Interviewer: How does a binder grip a surface where oily side chains lie beside long, positively charged ones? That is the problem posed by this site on a DUF3072 domain-containing protein from Rhodobacterales.

The target sequence is: MQEEDPTDKILAFARHVGREGDAPETIARKRGWIDAAGRPTDEGHELLRSIEEQKAQDAVYRLDP

The starting minibinder, 87 residues long, is: SPYEIIRPYFGPLEALTIINKLMDTVEDVFEENPEVAKLSDEEAAKILMKNKKMQKAIRKIIKESPKAAKVQEELLIMAVEKVKKKQ

A model of the two together, with the target as the first chain:
Amino acid sequence: MQEEDPTDKILAFARHVGREGDAPETIARKRGWIDAAGRPTDEGHELLRSIEEQKAQDAVYRLDP
Amino acid sequence: SPYEIIRPYFGPLEALTIINKLMDTVEDVFEENPEVAKLSDEEAAKILMKNKKMQKAIRKIIKESPKAAKVQEELLIMAVEKVKKKQ
């Protein structure tokens, strides 16, 4: 069993960006990041990849005065 | 481009977060006002800035990220663009 489940990461982001009172699974399904069974879609995997890429860019681009 | 305008205020991850926080409210307003969804992204964003539901969402974001107050329209344009691409 892997501790760093992609689903858990998607739900954490959904909770972070979601409105008060909305369940993270409801938000993630609405955005298409997980399917009806709660498994990551291709779009959910793309979300995770975008987050990782933006973290790398953020670390590199903080040099501009 | 709205992305280039907001870049000095936010790292890319923070910008992504803010834009995603706005998308649900943009969708709600578009469902209530379908004619707004047919407008250009810029025109829709200007109307959204006057919408009470949208203003409430923006105020919450500004409390967490005060710099967002300086680029509200640009953030909304990007949120509108993402909502339209999902449809």

Designer: It relies mostly on its second helix, which sets leucines against target Phe13 and Ile51, and acidic residues against target Arg19, Lys30 and Arg31. All structures and outcomes here are computed, without experimental confirmation.

Interviewer: Would swapping the starting design for the Arg7Asn, Asp24Ser variant improve binding?

Designer: Arg7, in helix 1, has no stable contact; Asp24, in helix 2, touches target Arg19 and salt-bridges Lys30 and Arg31. No, the prediction is a lateral change, so the start remains the incumbent. Asn7 grazes target Asp58 and Tyr61, while Ser24 hydrogen-bonds to target Arg31. A new bridge from binder Glu27 to that arginine, and less repulsion from target Asp22, may offset the lost bridges.

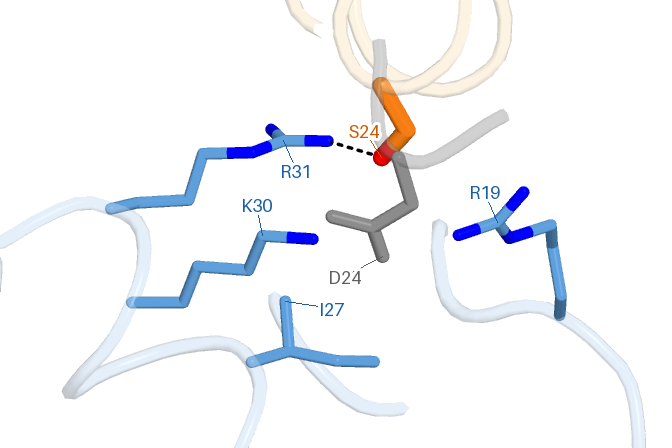
Asp24Ser near target Arg19, Lys30 and Arg31, with the old side chain gray, the new orange and target residues blue. The close-ups each come from a single predicted structure, whose polar contacts are dashed; a bond that most other predictions lack is treated as absent in the text.

Interviewer: What's the likely effect of Thr17Ile with Lys86Asn?

Designer: Thr17, in helix 2, touches target His16; Lys86, in helix 6, engages target Arg31 and Glu43. Likely a gain in binding, and both mutations carry forward. Ile17 meets target Phe13, and Asn86 hydrogen-bonds to target Lys30's backbone. Covering the aromatic ring may help, though neither mutation is isolated.

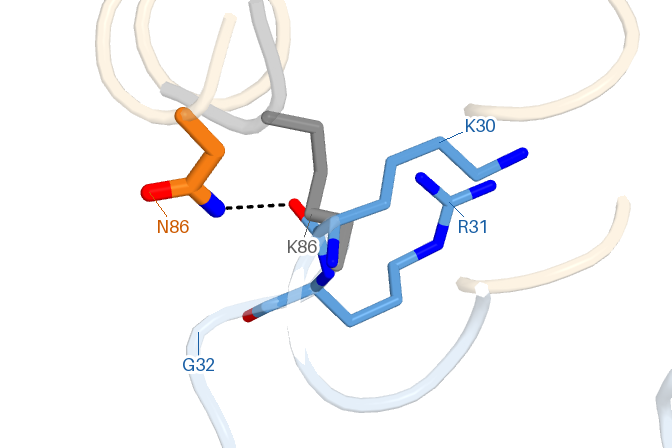
Lys86Asn near target Lys30, Arg31 and Gly32, with the old binder overlaid on the new pose.

Interviewer: How would you classify Ile17Leu with Met23Gln?

Designer: These helix 2 residues rest against target Phe13 and Arg31, respectively. Predicted binding is decreased. The variant has no reliable placement, so the cause stays open.

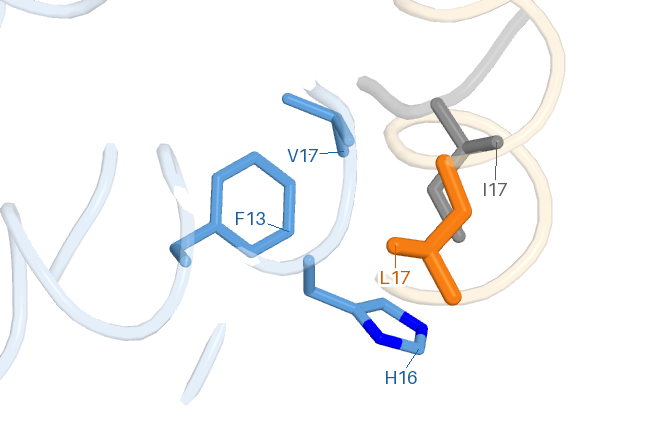
Ile17Leu near target Phe13, His16 and Val17.

Interviewer: Which way does affinity move with Leu13Pro, Glu14Asp, Lys82Gly and Asn86Glu?

Designer: In helix 2, Leu13 contacts target Phe13 and Gln54, while Glu14 has no regular partner. In helix 6, Lys82 pairs with target Glu43, and Asn86 with target Lys30. Downward, in the prediction. The pose is uncertain, but proline and glycine plausibly destabilize their helices.

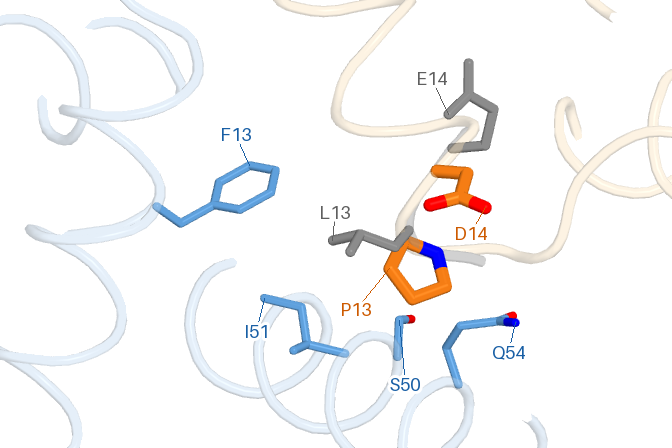
Leu13Pro and Glu14Asp with target Phe13, Ile51 and Gln54.

Interviewer: Up, down or flat for Glu74Gln?

Designer: Glu74, in helix 6, makes no lasting target contact. Flat, as modelled. Gln74 makes none either, although the pose shifts and binder Leu13 trades packing against target Gln54 for Lys55.

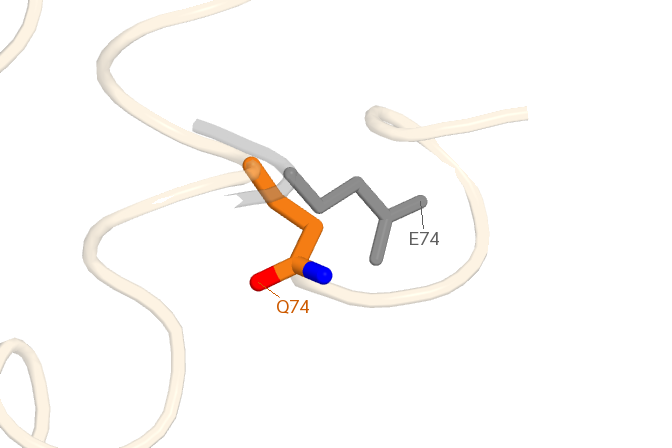
Glu74Gln, with the old binder overlaid on the new pose and no target residue nearby.

Interviewer: Would Met23Ser improve on the incumbent?

Designer: Met23 lies against target Arg31. No, a predicted setback, with no dependable pose. Serine is probably too short to cover the arginine's hydrocarbon stem.

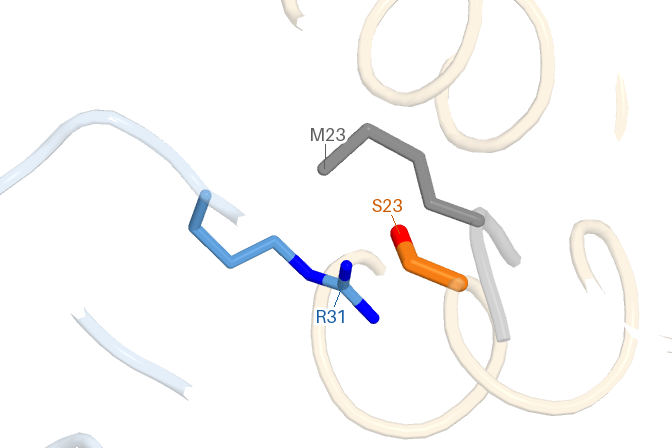
Met23Ser beside target Arg31.

Interviewer: What should we expect from Pro12Thr with Asp28Tyr?

Designer: Early in helix 2, Pro12 touches target Ser50, Gln54 and Gln57; farther along, Asp28 salt-bridges target Arg19. Likely a loss in binding. The new contacts are uncertain; removing the charge pair could be responsible, but so could replacing proline.

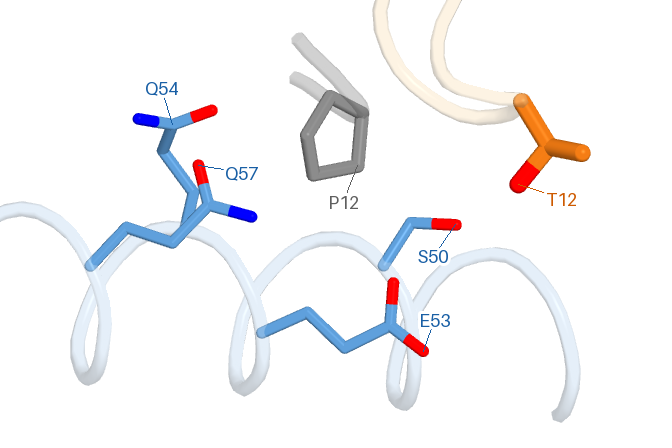
Pro12Thr overlaid on the earlier pose, near target Ser50, Gln54 and Gln57.

Interviewer: Is binding increased, decreased or unchanged by Asn20Asp with Asn86Lys?

Designer: Asn20, midway along helix 2, hydrogen-bonds to target Arg31 and Val17's backbone; Asn86 holds target Lys30's backbone. Predicted binding is sharply decreased, with no trustworthy pose. Since the starting design accommodates Lys86, I suspect the cost of burying a charge beside target Val17, though that is inference.

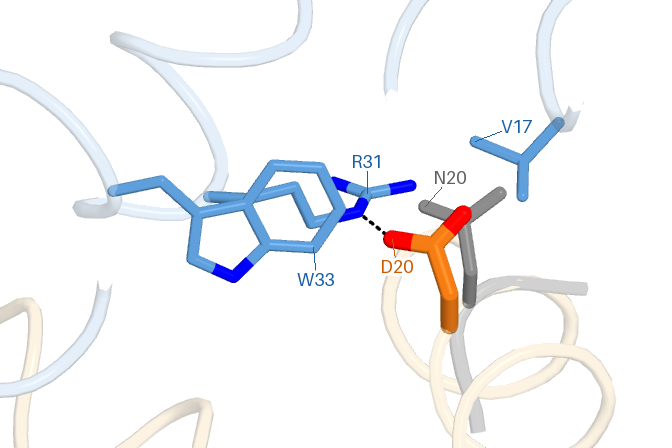
Asn20Asp near target Val17, Arg31 and Trp33.

Interviewer: Where does affinity go with Glu14Ala?

Designer: Glu14 sits on the binding helix without consistently touching the target. Nowhere; computed affinity stays put. Alanine finds no partner either, which probably explains it.

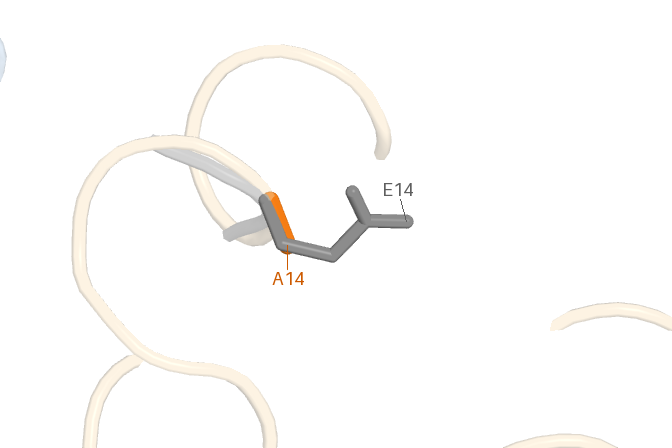
Glu14Ala, with no target residue close enough to draw.

Interviewer: Up, down or flat for Asp24Asn?

Designer: Asp24 still touches target Arg19 and bridges Lys30 and Arg31. Up, by prediction, making this the incumbent. Asn24 keeps the Arg19 contact and hydrogen-bonds to target Arg31 and Val17's backbone. Unlike aspartate, its amide can donate a hydrogen bond, and it reaches farther than serine, which may explain the advantage.

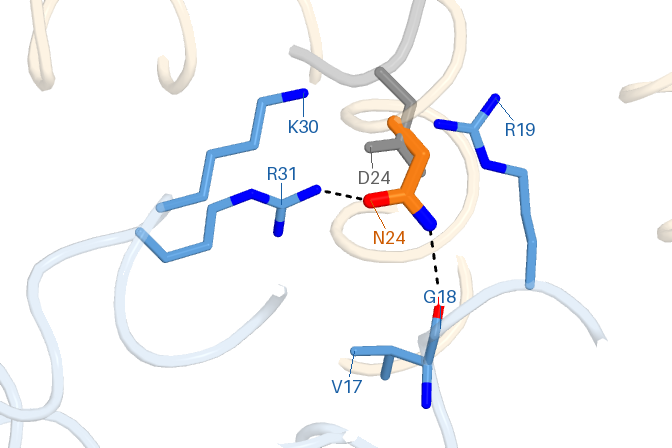
Asp24Asn among target Val17, Arg19, Lys30 and Arg31.

Interviewer: Would switching to the Glu64Lys variant help?

Designer: Glu64, in helix 5, has no persistent target partner. No, the modelled change is lateral. Lys64 also lacks one, suggesting that charge matters little here.

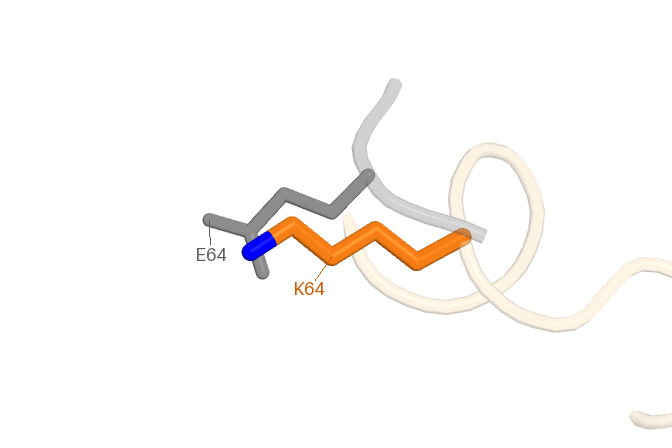
Glu64Lys, with no target residue in drawing range.

Interviewer: What's the likely effect of Leu16Ile with Met23Gln?

Designer: Leu16, in helix 2, lies against target Phe13 and Gln54, and Met23 against target Arg31. Likely a loss in binding. Gln23 preserves its contact, but Ile16 retains only Phe13. Branching nearer the backbone may fit poorly, though glutamine could contribute.

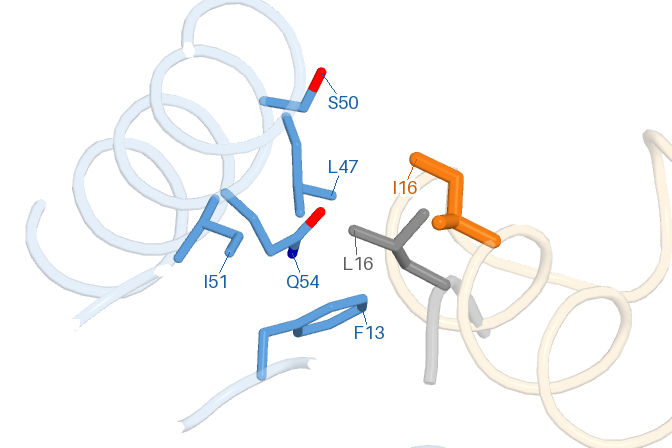
Leu16Ile near target Phe13, Leu47 and Gln54.

Interviewer: How would you classify Leu16Met with Glu27Tyr?

Designer: Leu16 has those same partners, and Glu27, late in helix 2, salt-bridges target Lys30 and Arg31. Predicted binding is essentially unchanged, so the incumbent stays. Met16 adds target Ile51, while Tyr27 leans against both basic residues. Extra packing may compensate for lost charge pairing.

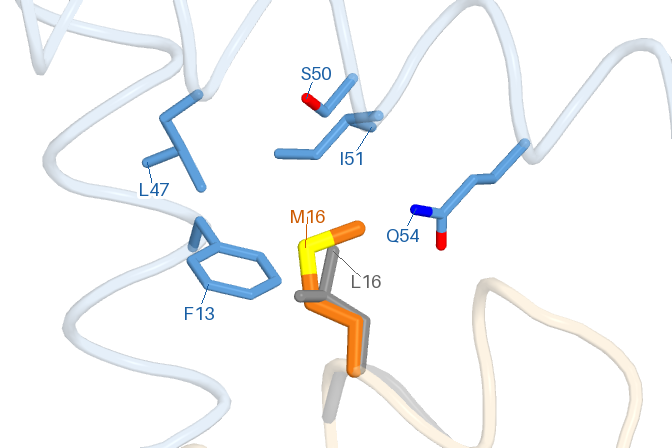
Leu16Met near target Phe13, Ile51 and Gln54.

Interviewer: Which way does affinity move with Ile17Tyr, Asn24Asp, Glu27Tyr and Asp28Glu?

Designer: Ile17 now touches target Phe13 and His16. Asn24 bonds to target Val17 and Arg31, and the two acids pair with the basic patch. Steeply downward, as computed, leaving no credible pose. Crowding at position 17 and losing the favorable amide at 24 are both plausible causes.

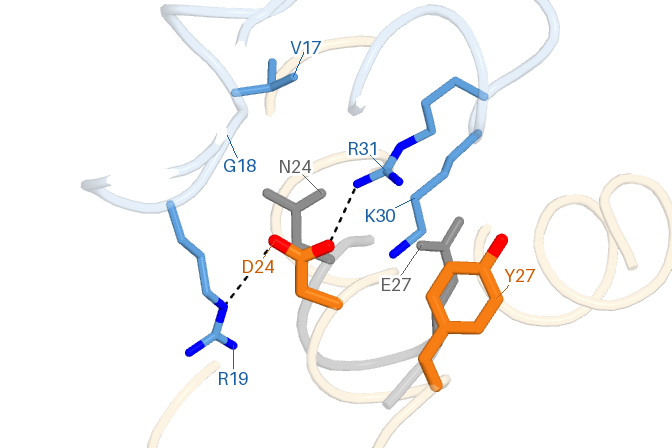
Asn24Asp and Glu27Tyr with target Val17, Arg19, Lys30 and Arg31.

Interviewer: Up, down or flat for Pro12Asn, Ile17Thr, Asn20Ala and Met23Gln?

Designer: Pro12 touches target Gln54, Gln57 and Asp58, and Ile17 target Phe13 and His16. Asn20 meets target Phe13, Val17 and Arg31, sharing that arginine with Met23. Up, in the prediction, and all four carry forward. Asn12 brushes target Ser50 and Glu53, Thr17 meets target Phe13 and Val17, Ala20 nestles against target Val17 and Trp33, and Gln23 keeps the arginine. Binder Leu13 gains target Phe13, Ser50 and Ile51, while binder Leu16 loses its earlier partners. Alanine may let the helix seat better, but no single mutation can take credit.

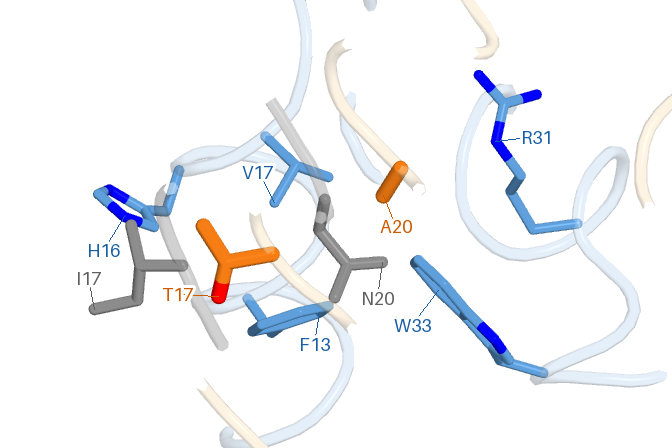
Asn20Ala and Ile17Thr near target Phe13, Val17 and Trp33.

Interviewer: Would Gly11Ser with Glu27Asp improve on that incumbent?

Designer: Gly11, in the loop before helix 2, has no stable contact; Glu27 bridges target Lys30 and Arg31. Yes, a predicted improvement, and both are kept. Ser11 hydrogen-bonds to target Gln54, and Asp27 retains both bridges. The added bond or the shorter, less flexible acid could account for it.

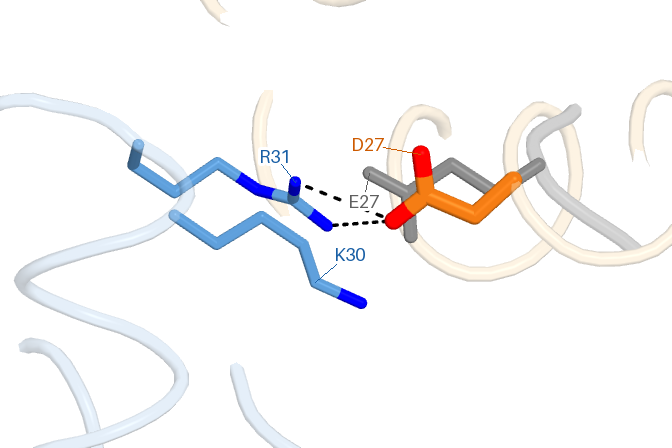
Glu27Asp beside target Lys30 and Arg31.

Interviewer: Which design is best overall?

Designer: That last variant, with a confidently modelled interface and far better predicted binding than the start. It carries Gly11Ser, Pro12Asn, Asn20Ala, Met23Gln, Asp24Asn, Glu27Asp and Lys86Asn.

Its sequence is: SPYEIIRPYFSNLEALTIIAKLQNTVDDVFEENPEVAKLSDEEAAKILMKNKKMQKAIRKIIKESPKAAKVQEELLIMAVEKVKKNQ

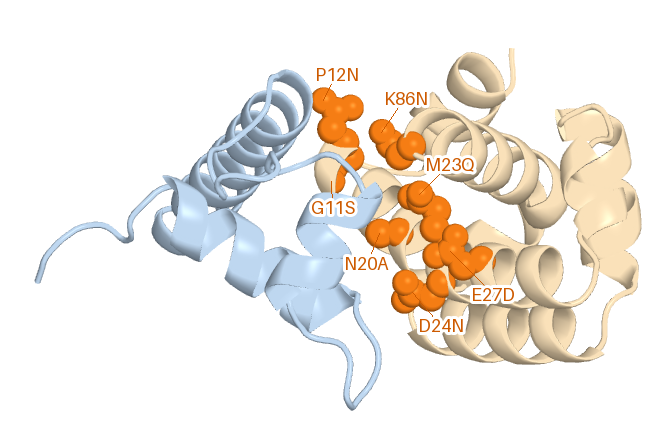
The final complex, with the target pale blue, the binder pale orange and side chains differing from the start as orange spheres.

Interviewer: What does this target want from a binder?

Designer: The predictions favor a helix whose chemistry changes along its length. At one end, polar Ser11 and Asn12 hydrogen-bond to target Gln54 and Glu53. Next, Leu13, Leu16, Thr17 and a small Ala20 cover the target's hydrophobic Phe13, Val17, Trp33, Leu47 and Ile51. Facing the basic patch, they favor a long side chain at binder position 23, an amide at 24 and acids at 27 and 28, although tyrosine at 27 is tolerated alongside Met16. From helix 6, Asn86 bonds to the target backbone.

They disfavor shortening position 23 to serine. Proline at 13, aspartate at 20 and tyrosine at 17 or 28 also look risky, though each appears only with other mutations. Single changes away from the interface bring no predicted gain.